# Fitting an antibody to the helices of a Pseudomonas DUF465 protein

The surface covered by this antibody was almost entirely helical, with hydrophobic side chains lying among charged and polar ones. It belongs to a DUF465 domain-containing protein from Pseudomonas, and the binder was an Fv, the paired variable domains of a heavy and a light chain.

Target sequence: MPVPHDLYQDLKRSKEEVQQKRTKDPLLDSLLNKYSQADAEVVKAEEAKSSDDTVTKLKAKRLEVKDKIVKQLGSSS

Starting antibody: VH: EVQLVQSGAEVKKPGESLKISCKGSGYTFSKYDIGWVRQMPGKGLEWMGIIFPYDSDIRYSPSFQGQVTISADKSITTAYLQWSSLKASDTAMYYCARMIPPGGFDYWGQGTLVTVSS VL: DIVMTQTPLSSPVTLGQPASISCRSSQSVLNILGNNGLSWLQQRPGQPPRLLIYDASRRASGVPDRFSGSGAGTDFTLKISRVEAEDVGVYYCMQHYNFIGTFGGGTKVEIK

This is the structural model for those sequences.
């Protein structure tokens, strides 16, 4: 199965809810954009067949951003 | 109301340094990106770079990387654009602008005209 | 860099008639979040730019409903349903897909 990164499933939130929250929470918006960039870096590194170590570091960065998104969603009213 | 107020027009000579400012008010400054845009006389808009003041994440267009320095001081809600050595080709109008979620520059400064001539 | 190509370069329009401006990107500006990193700006003579449309189709606050945006991915259109004298100016698309933005070359709208 292809790996489309479904961030919304990981967050257990709908796309609509998250997109609405980001319009009222600029910190959440910034994190979402950073996640999109981090994901693109992983995909690019995998397509370029970069070393396992490089890909692992990029995946760790992507996960770190996702964890910050989870925290920001939990602190948003 | 949201406002971005830029420093006044500058007339400089090649080789001089310059730092222009963009002061934001009426919103939480640290939580919105501030972008810098160049418009040379009679020309279109050029995206220079952007800063997120909350964590000082700065991104430059490749054409401007190493040519200018973008910074911000959250304590006085001000973003800066800076040259260490101006060139005549730096003559332009410079705008700062605030980015809204999920993207788009919703508020703009009035512009700072920089003229660099011998 | 993502190259933004606007057409036409100039759009003379009769008052009250529609205008349509096209913007094409060299690669998709639709991100994995489902947002098109595409906005439209208006610059009236002697003024700073003004936001009209963001996320390809969402109208900014205070923008009249005669302005509408459409498109996704690589092809985008700004439409003015009935051009008024105050709509004279230069219109720009801007992409903000991946932090590094770029502008289209601009389209001058004028009354003929």
């Amino acid at each position: 199965m292809p790996v489309p990164h479904d961030l919304y499933q990981d967050l257990k939130r709908s796309k609509e809810e998250v997109q609405q929250k980001r319009t009222k929470d600029p910190l959440l918006d910034s994190l979402l954009n950073k996640y999109s960039q981090a994901d693109a870096e992983v995909v690019k590194a995998e397509e370029a067949k970069s070393s396992d170590d490089t890909v692992t570091k990029l995946k760790a960065k992507r996960l770190e951003v996702k964890d910050k998104i989870v925290k920001q969603l939990g602190s948003s009213s | 109301e949201v406002q971005l107020v830029q420093s006044g027009a500058e007339v400089k000579k090649p080789g001089e340094s310059l730092k222009i400012s963009c002061k934001g008010s009426g919103y939480t400054f640290s939580k919105y990106d501030i972008g810098w845009v160049r418009q040379m006389p009679g020309k279109g808009l050029e995206w220079m770079g952007i800063i997120f003041p909350y964590d000082s994440d700065i991104r430059y267009s490749p054409s401007f990387q190493g040519q200018v320095t973008i910074s911000a001081d959250k304590s006085i809600t001000t973003a800066y654009l800076q040259w260490s050595s101006l060139k005549a080709s730096d003559t332009a109008m410079y705008y700062c602008a605030r980015m809204i979620p999920p993207g788009g520059f919703d508020y703009w400064g009035q512009g700072t005209l920089v003229t660099v001539s011998s | 860099d993502i190259v933004m190509t606007q057409t036409p370069l100039s759009s003379p329009v009769t008052l009250g008639q529609p205008a349509s401006i096209s913007c094409r990107s060299s690669q998709s500006v639709l991100n994995i979040l489902g947002n098109n990193g595409l906005s439209w700006l208006q610059q009236r003579p002697g003024q700073p730019p003004r936001l009209l449309i963001y996320d390809a189709s969402r109208r900014a606050s205070g923008v009249p409903d005669r302005f509408s945006g459409s498109g996704a991915g690589t092809d985008f259109t700004l439409k003015i349903s009935r051009v008024e004298a105050e709509d004279v100016g230069v219109y720009y698309c801007m992409q903000h897909y991946n932090f590094i933005g770029t502008f289209g070359g601009g389209t001058k709208v004028e009354i003929k």

Positions are numbered sequentially along each chain, without an antibody numbering scheme. All structures and binding changes here came from a model's predictions, and none was measured.

At the start, the heavy-chain loops lay along the target from R22 to Q37. The light-chain loops reached target Y8, Q19 and R22 and the stretch from L32 to D39. Each mutant was built on, and compared with, the best design so far, called the template.

## 1. Light-chain position 33

Replacing L with N at light-chain position 33 was expected to reduce affinity, so the template stayed. The leucine had rested against target L32 while its backbone hydrogen-bonded to target Y8 and Q19. Asparagine kept these partners and added a hydrogen bond to the backbone of target L32, although heavy-chain P101 lost touch with target R22. The added bond may not have repaid the cost of burying a polar amide.

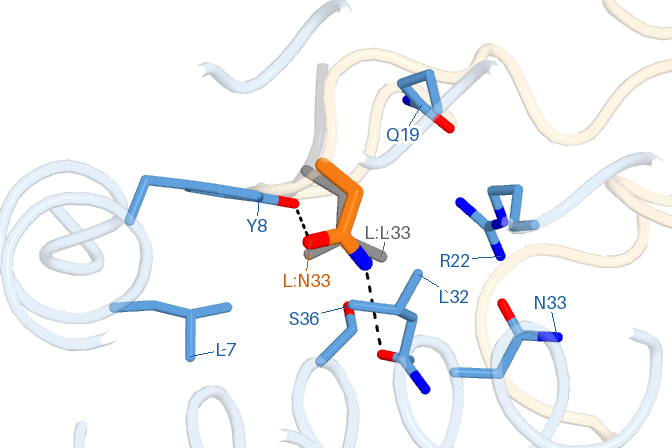
Light-chain L to N at position 33, with the old side chain gray, the new one orange and target residues, including Y8, Q19 and L32, blue. Only one of the repeated predictions is pictured each time, with dashes for its possible hydrogen bonds; the description keeps to bonds found in a majority of the models.

## 2. Heavy-chain position 102

P to L at heavy-chain position 102 was expected to enhance affinity, and this mutant became the template. Proline had touched only target R22. Leucine lay against both R22 and T23, and its backbone hydrogen-bonded to target D29. Next door, heavy-chain P101 traded target R22 for P26. Proline has no backbone NH to donate, so the replacement plausibly helped by supplying one, along with a longer nonpolar side chain.

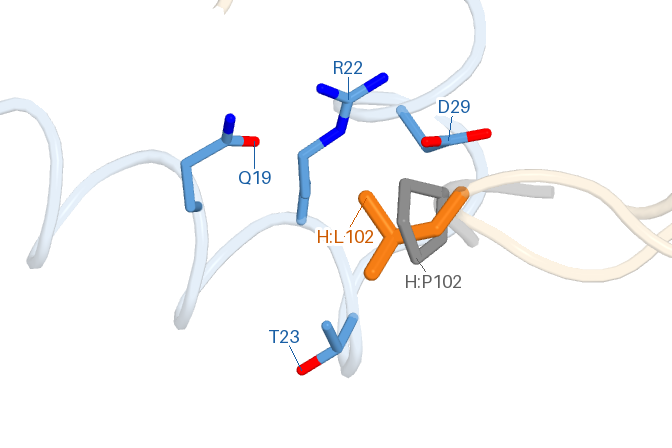
Heavy-chain P to L at position 102, beside target Q19, R22, T23 and D29.

## 3. Heavy-chain position 57

With D to N at heavy-chain position 57, the antibody was less likely to bind, by the model. In the template, the aspartate formed a salt bridge with target K34, whereas asparagine made no lasting contact. The two side chains are nearly the same size, which points to the negative charge as the useful feature.

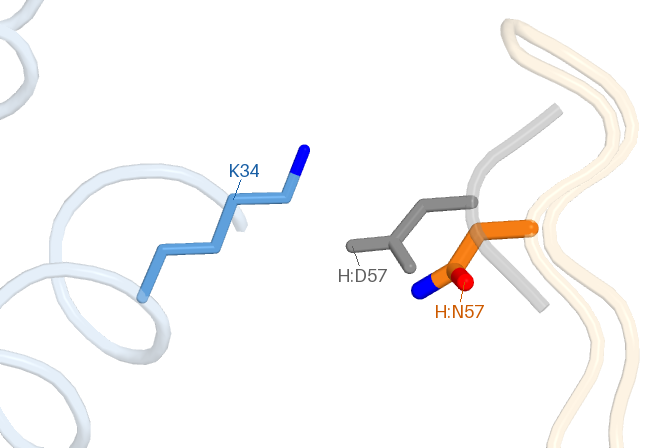
Heavy-chain D to N at position 57, with target K34.

## 4. Heavy-chain positions 55, 57 and 100

This mutant combined heavy-chain D to S at position 55, D to S at position 57 and I to L at position 100. It was expected to reduce affinity sharply. Both aspartates had paired with target K34, while the isoleucine only grazed target D29. The model could not place the mutant reliably, leaving no new contacts to read. Losing the acids is a likely cause, though the leucine's share cannot be separated.

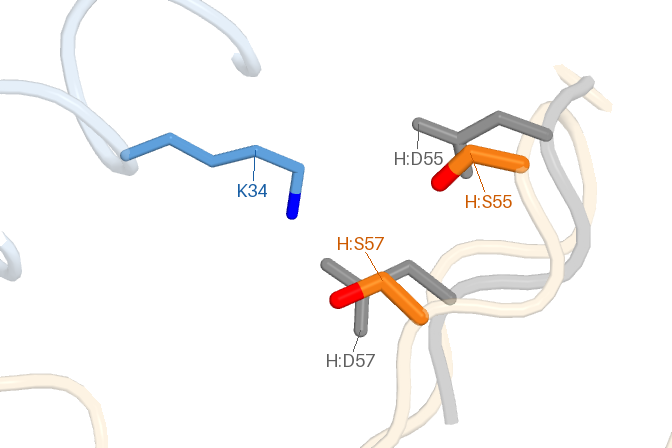
Heavy-chain D to S at positions 55 and 57, with target K34.

## 5. Heavy-chain positions 54, 55 and 59

Heavy-chain Y to I at position 54, D to Q at position 55 and R to T at position 59 together lowered predicted affinity. The tyrosine's packing against target L27, the aspartate's salt bridge to target K34 and the arginine's hydrogen bond to target Q37 all disappeared. Of the new residues, only glutamine even brushed the target. Heavy-chain K31 also let go of target L27, and any of these losses could have mattered.

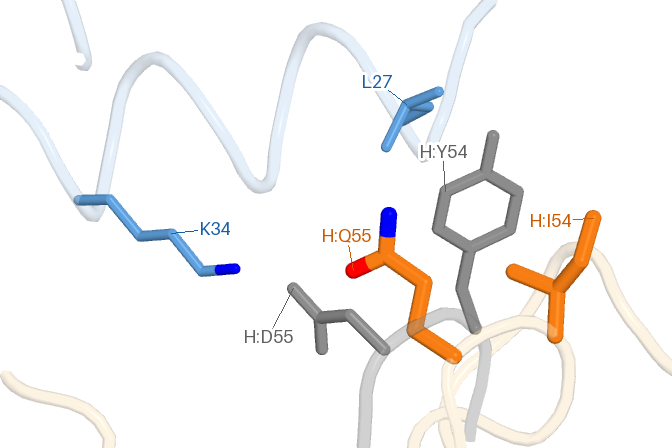
Heavy-chain Y to I at position 54 and D to Q at position 55, with target L27 and K34.

## 6. Light-chain position 35

N to L at light-chain position 35 made binding far less likely, by the model. Asparagine had hydrogen-bonded to target Q19 and R22, but leucine merely leaned on Q19. New packing between light-chain L33 and target Y8 did not compensate. This spot appears to need a hydrogen-bonding group, which a hydrocarbon of similar size cannot imitate.

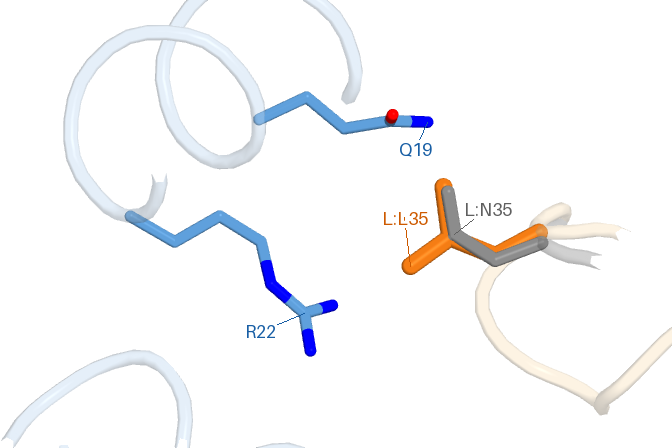
Light-chain N to L at position 35, with target Q19 and R22.

## 7. Light-chain positions 32, 97 and 98

Light-chain I to Y at position 32, Y to W at position 97 and N to F at position 98 were jointly expected to reduce affinity. Isoleucine had touched target P4, Y35, S36 and D39. Tyrosine kept P4 but left the helix, hydrogen-bonding to the backbone of target H5 and D6. Position 97 lost a faint contact with target A40, while phenylalanine covered target S36 as well as Q37. Leaving the helix may have outweighed these gains.

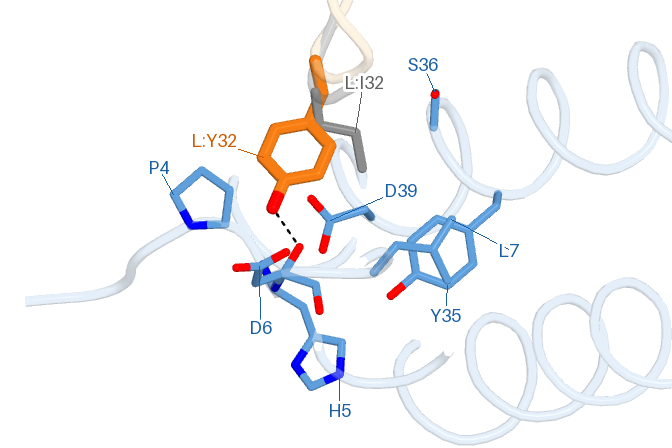
Light-chain I to Y at position 32, with target residues including P4, H5, D6, Y35, S36 and D39.

## 8. Heavy-chain positions 31 and 102, light-chain position 33

The next mutant carried heavy-chain K to L at position 31 and L to N at position 102, plus light-chain L to S at position 33. By the model, it was much less likely to bind. Neither new polar residue held on to the target as the leucines had, and the antibody shifted. Heavy-chain L31 kept target P26 and L27 and gained a backbone hydrogen bond to S30. Target K34 passed from heavy-chain D55 and D57 to heavy-chain D33. The two lost leucines may have helped anchor the original orientation.

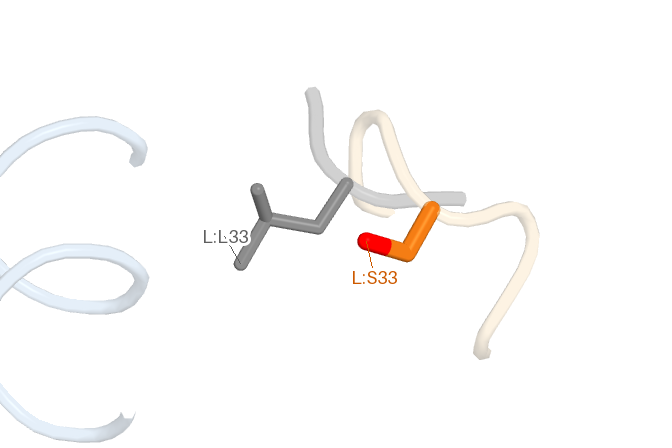
Light-chain L to S at position 33, with the old binder laid onto the new pose and no target residue near enough to draw.

## 9. Heavy-chain position 32

Y to F at heavy-chain position 32 left predicted affinity about the same, and the template was retained. Either ring sat against target P26, suggesting that the tyrosine hydroxyl contributed little.

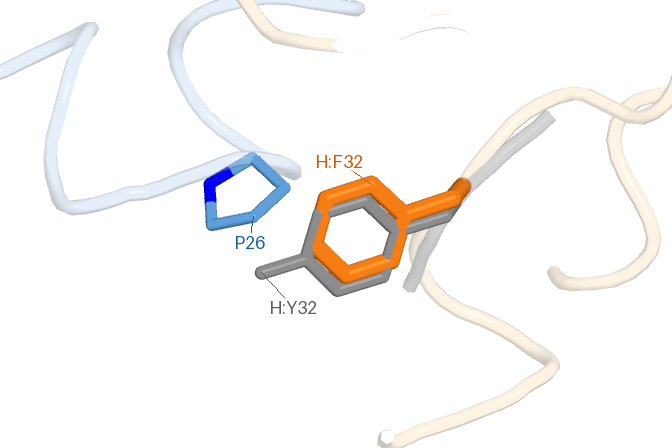
Heavy-chain Y to F at position 32, beside target P26.

## 10. Heavy-chain position 100, light-chain positions 98 and 99

Heavy-chain I to H at position 100 came with light-chain N to S at position 98 and F to L at position 99. The combination was expected to reduce affinity. Histidine found no stable partner, and serine only skimmed the target. Phenylalanine had spanned target N33, K34 and Q37, whereas leucine sat farther along, on Q37 and E41. Despite some new contacts elsewhere, heavy-chain D55 and R59 lost their bonds to target K34 and Q37, so the cost may have been spread across both chains.

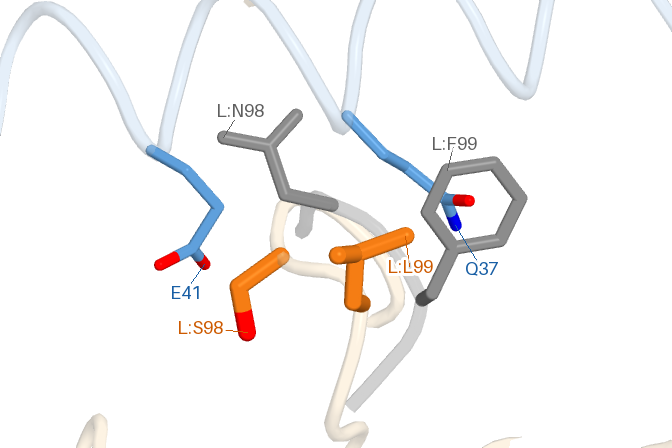
Light-chain N to S at position 98 and F to L at position 99 near target Q37 and E41, with the old binder laid onto the new pose.

## 11. Heavy-chain positions 31 and 32, light-chain position 99

With heavy-chain K to Y at position 31 and Y to F at position 32, plus light-chain F to R at position 99, modelled affinity was essentially unchanged. The template stayed. All three positions kept their packing partners, and the new tyrosine's backbone bonded to target S30. Arginine added a hydrogen bond to target Q37 but brought positive charge near target K34, so gains and repulsion may have cancelled.

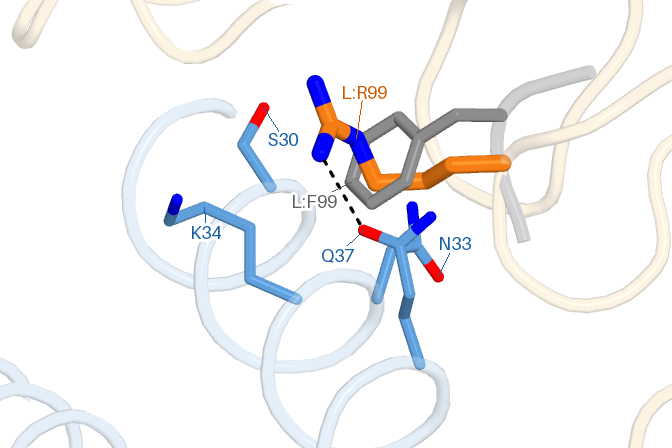
Light-chain F to R at position 99, with target S30, N33, K34 and Q37.

## 12. Heavy-chain positions 31, 101 and 102

Heavy-chain K to L at position 31, P to Y at position 101 and L to T at position 102 were expected to reduce affinity greatly. Proline had fitted against target T23, P26 and D29, but tyrosine lay on R22, D29 and N33. Threonine scarcely reached target R22 and lacked leucine's backbone bond to D29, so an available NH alone was apparently not enough. Position 31 kept its partners, yet the antibody shifted, and heavy-chain D55, D57 and R59 lost their original bonds.

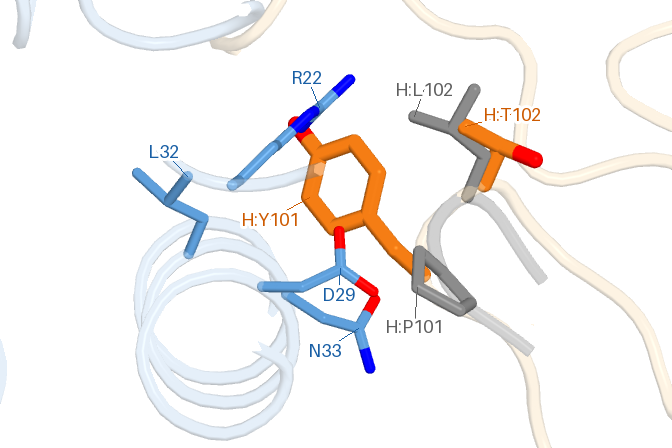
Heavy-chain P to Y at position 101 and L to T at position 102 near target R22, D29, L32 and N33, with the old binder laid onto the new pose.

## 13. Heavy-chain position 101, light-chain positions 32 and 34

Heavy-chain P to N at position 101, with light-chain I to G at position 32 and G to Y at position 34, made binding far less likely, by the model. Proline and isoleucine had both packed against the target, while glycine lay lightly beside target K15 and Q19. No dependable arrangement emerged for the mutant. Lost packing, looser loops and crowding by tyrosine are all possible causes.

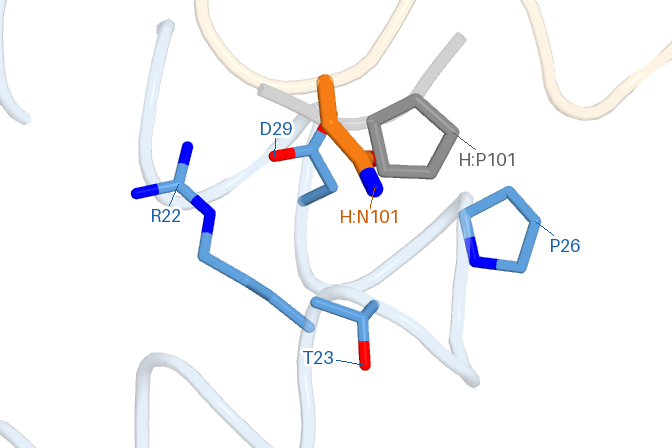
Heavy-chain P to N at position 101, with target R22, T23, P26 and D29.

## 14. Light-chain position 98

N to H at light-chain position 98 made the antibody more likely to bind, by the model, and was carried forward. Asparagine had rested on target Q37 alone. Histidine kept that contact, extended to target S36 and hydrogen-bonded to it. A ring with polar nitrogens seems well suited to this serine and glutamine patch. Phenylalanine in mutant 7 had reached the same residues without the bond, though other replacements clouded that comparison.

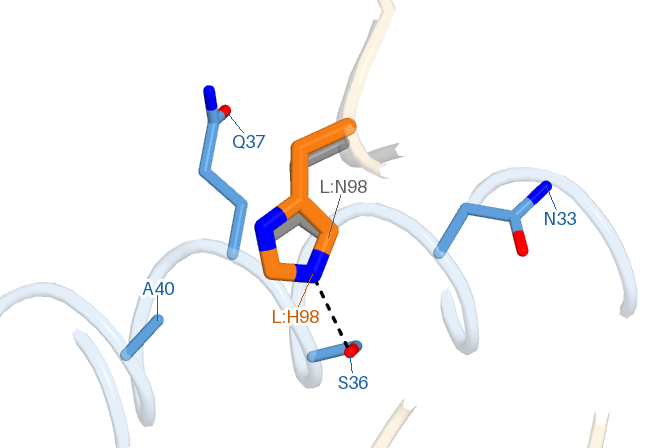
Light-chain N to H at position 98, with target N33, S36, Q37 and A40.

## 15. Heavy-chain positions 31 and 100, light-chain position 37

Heavy-chain K to L at position 31 and I to M at position 100, with light-chain G to V at position 37, were expected to enhance affinity. All three entered the template. Their own contacts do not explain the gain: position 31 kept target P26 but lost L27, position 100 still only grazed target D29, and position 37 had no consistent contact. Elsewhere, light-chain I32 and H98 gained backbone hydrogen bonds to target S36 and Q37, respectively, while I32 left target Y35. The loops may have settled differently, but no single replacement can take the credit.

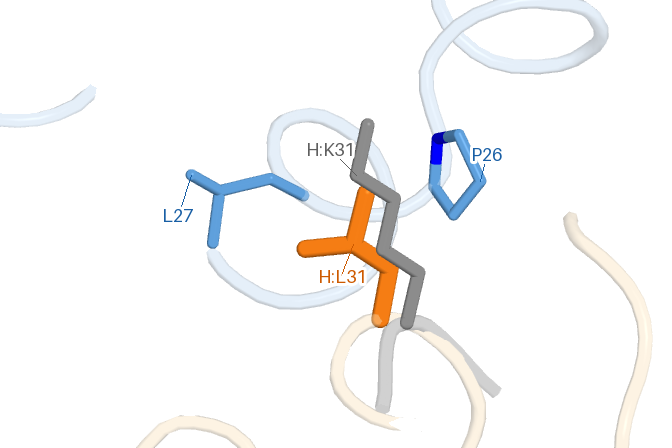
Heavy-chain K to L at position 31, with target P26 and L27.

## The resulting design

Mutant 15 was the best overall and, by the model, far more likely to bind than the starting antibody. It carried the new residues L31, M100 and L102 in the heavy chain and V37 and H98 in the light chain.

Final antibody: VH: EVQLVQSGAEVKKPGESLKISCKGSGYTFSLYDIGWVRQMPGKGLEWMGIIFPYDSDIRYSPSFQGQVTISADKSITTAYLQWSSLKASDTAMYYCARMMPLGGFDYWGQGTLVTVSS VL: DIVMTQTPLSSPVTLGQPASISCRSSQSVLNILGNNVLSWLQQRPGQPPRLLIYDASRRASGVPDRFSGSGAGTDFTLKISRVEAEDVGVYYCMQHYHFIGTFGGGTKVEIK

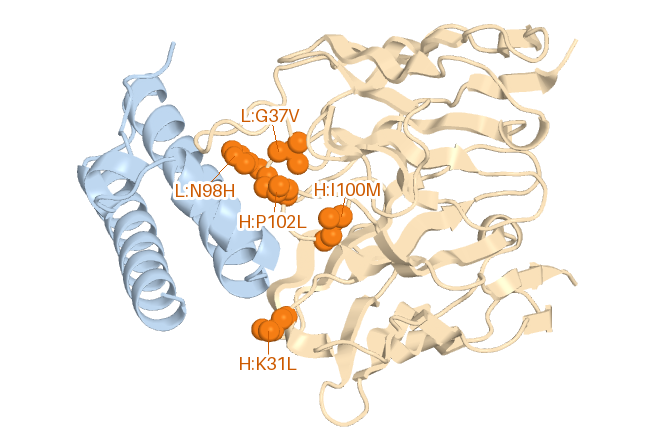
The whole final complex, with the target pale blue, the binder pale orange and side chains that differ from the start as orange spheres.

## What this target wants from a binder

On the heavy-chain side, the predictions favor acids at positions 55 and 57 facing target K34, a compact proline at 101, and leucine at 102 lying against target R22 and T23 with its backbone bonded to D29. Either Y or F served at heavy-chain position 32. The best design also kept heavy-chain F52 and Y54 on target L27, and R59 bonded to target Q37, though none was tested alone.

On the light-chain side, they favor asparagine at 35 for target Q19 and R22, leucine at 33 against target L32, and histidine at 98 for target S36 and Q37. With less certainty, they support isoleucine at 32 and a side chain at 99 large enough to span target N33, K34 and Q37.

The predictions argue against neutralizing the acids near target K34, making light-chain position 35 hydrophobic, or making light-chain position 33 polar. Combinations that replaced heavy-chain P101 or L102 also fared badly. Mutants that added a hydrogen bond did best in the model when they left the surrounding packing and salt bridges largely in place.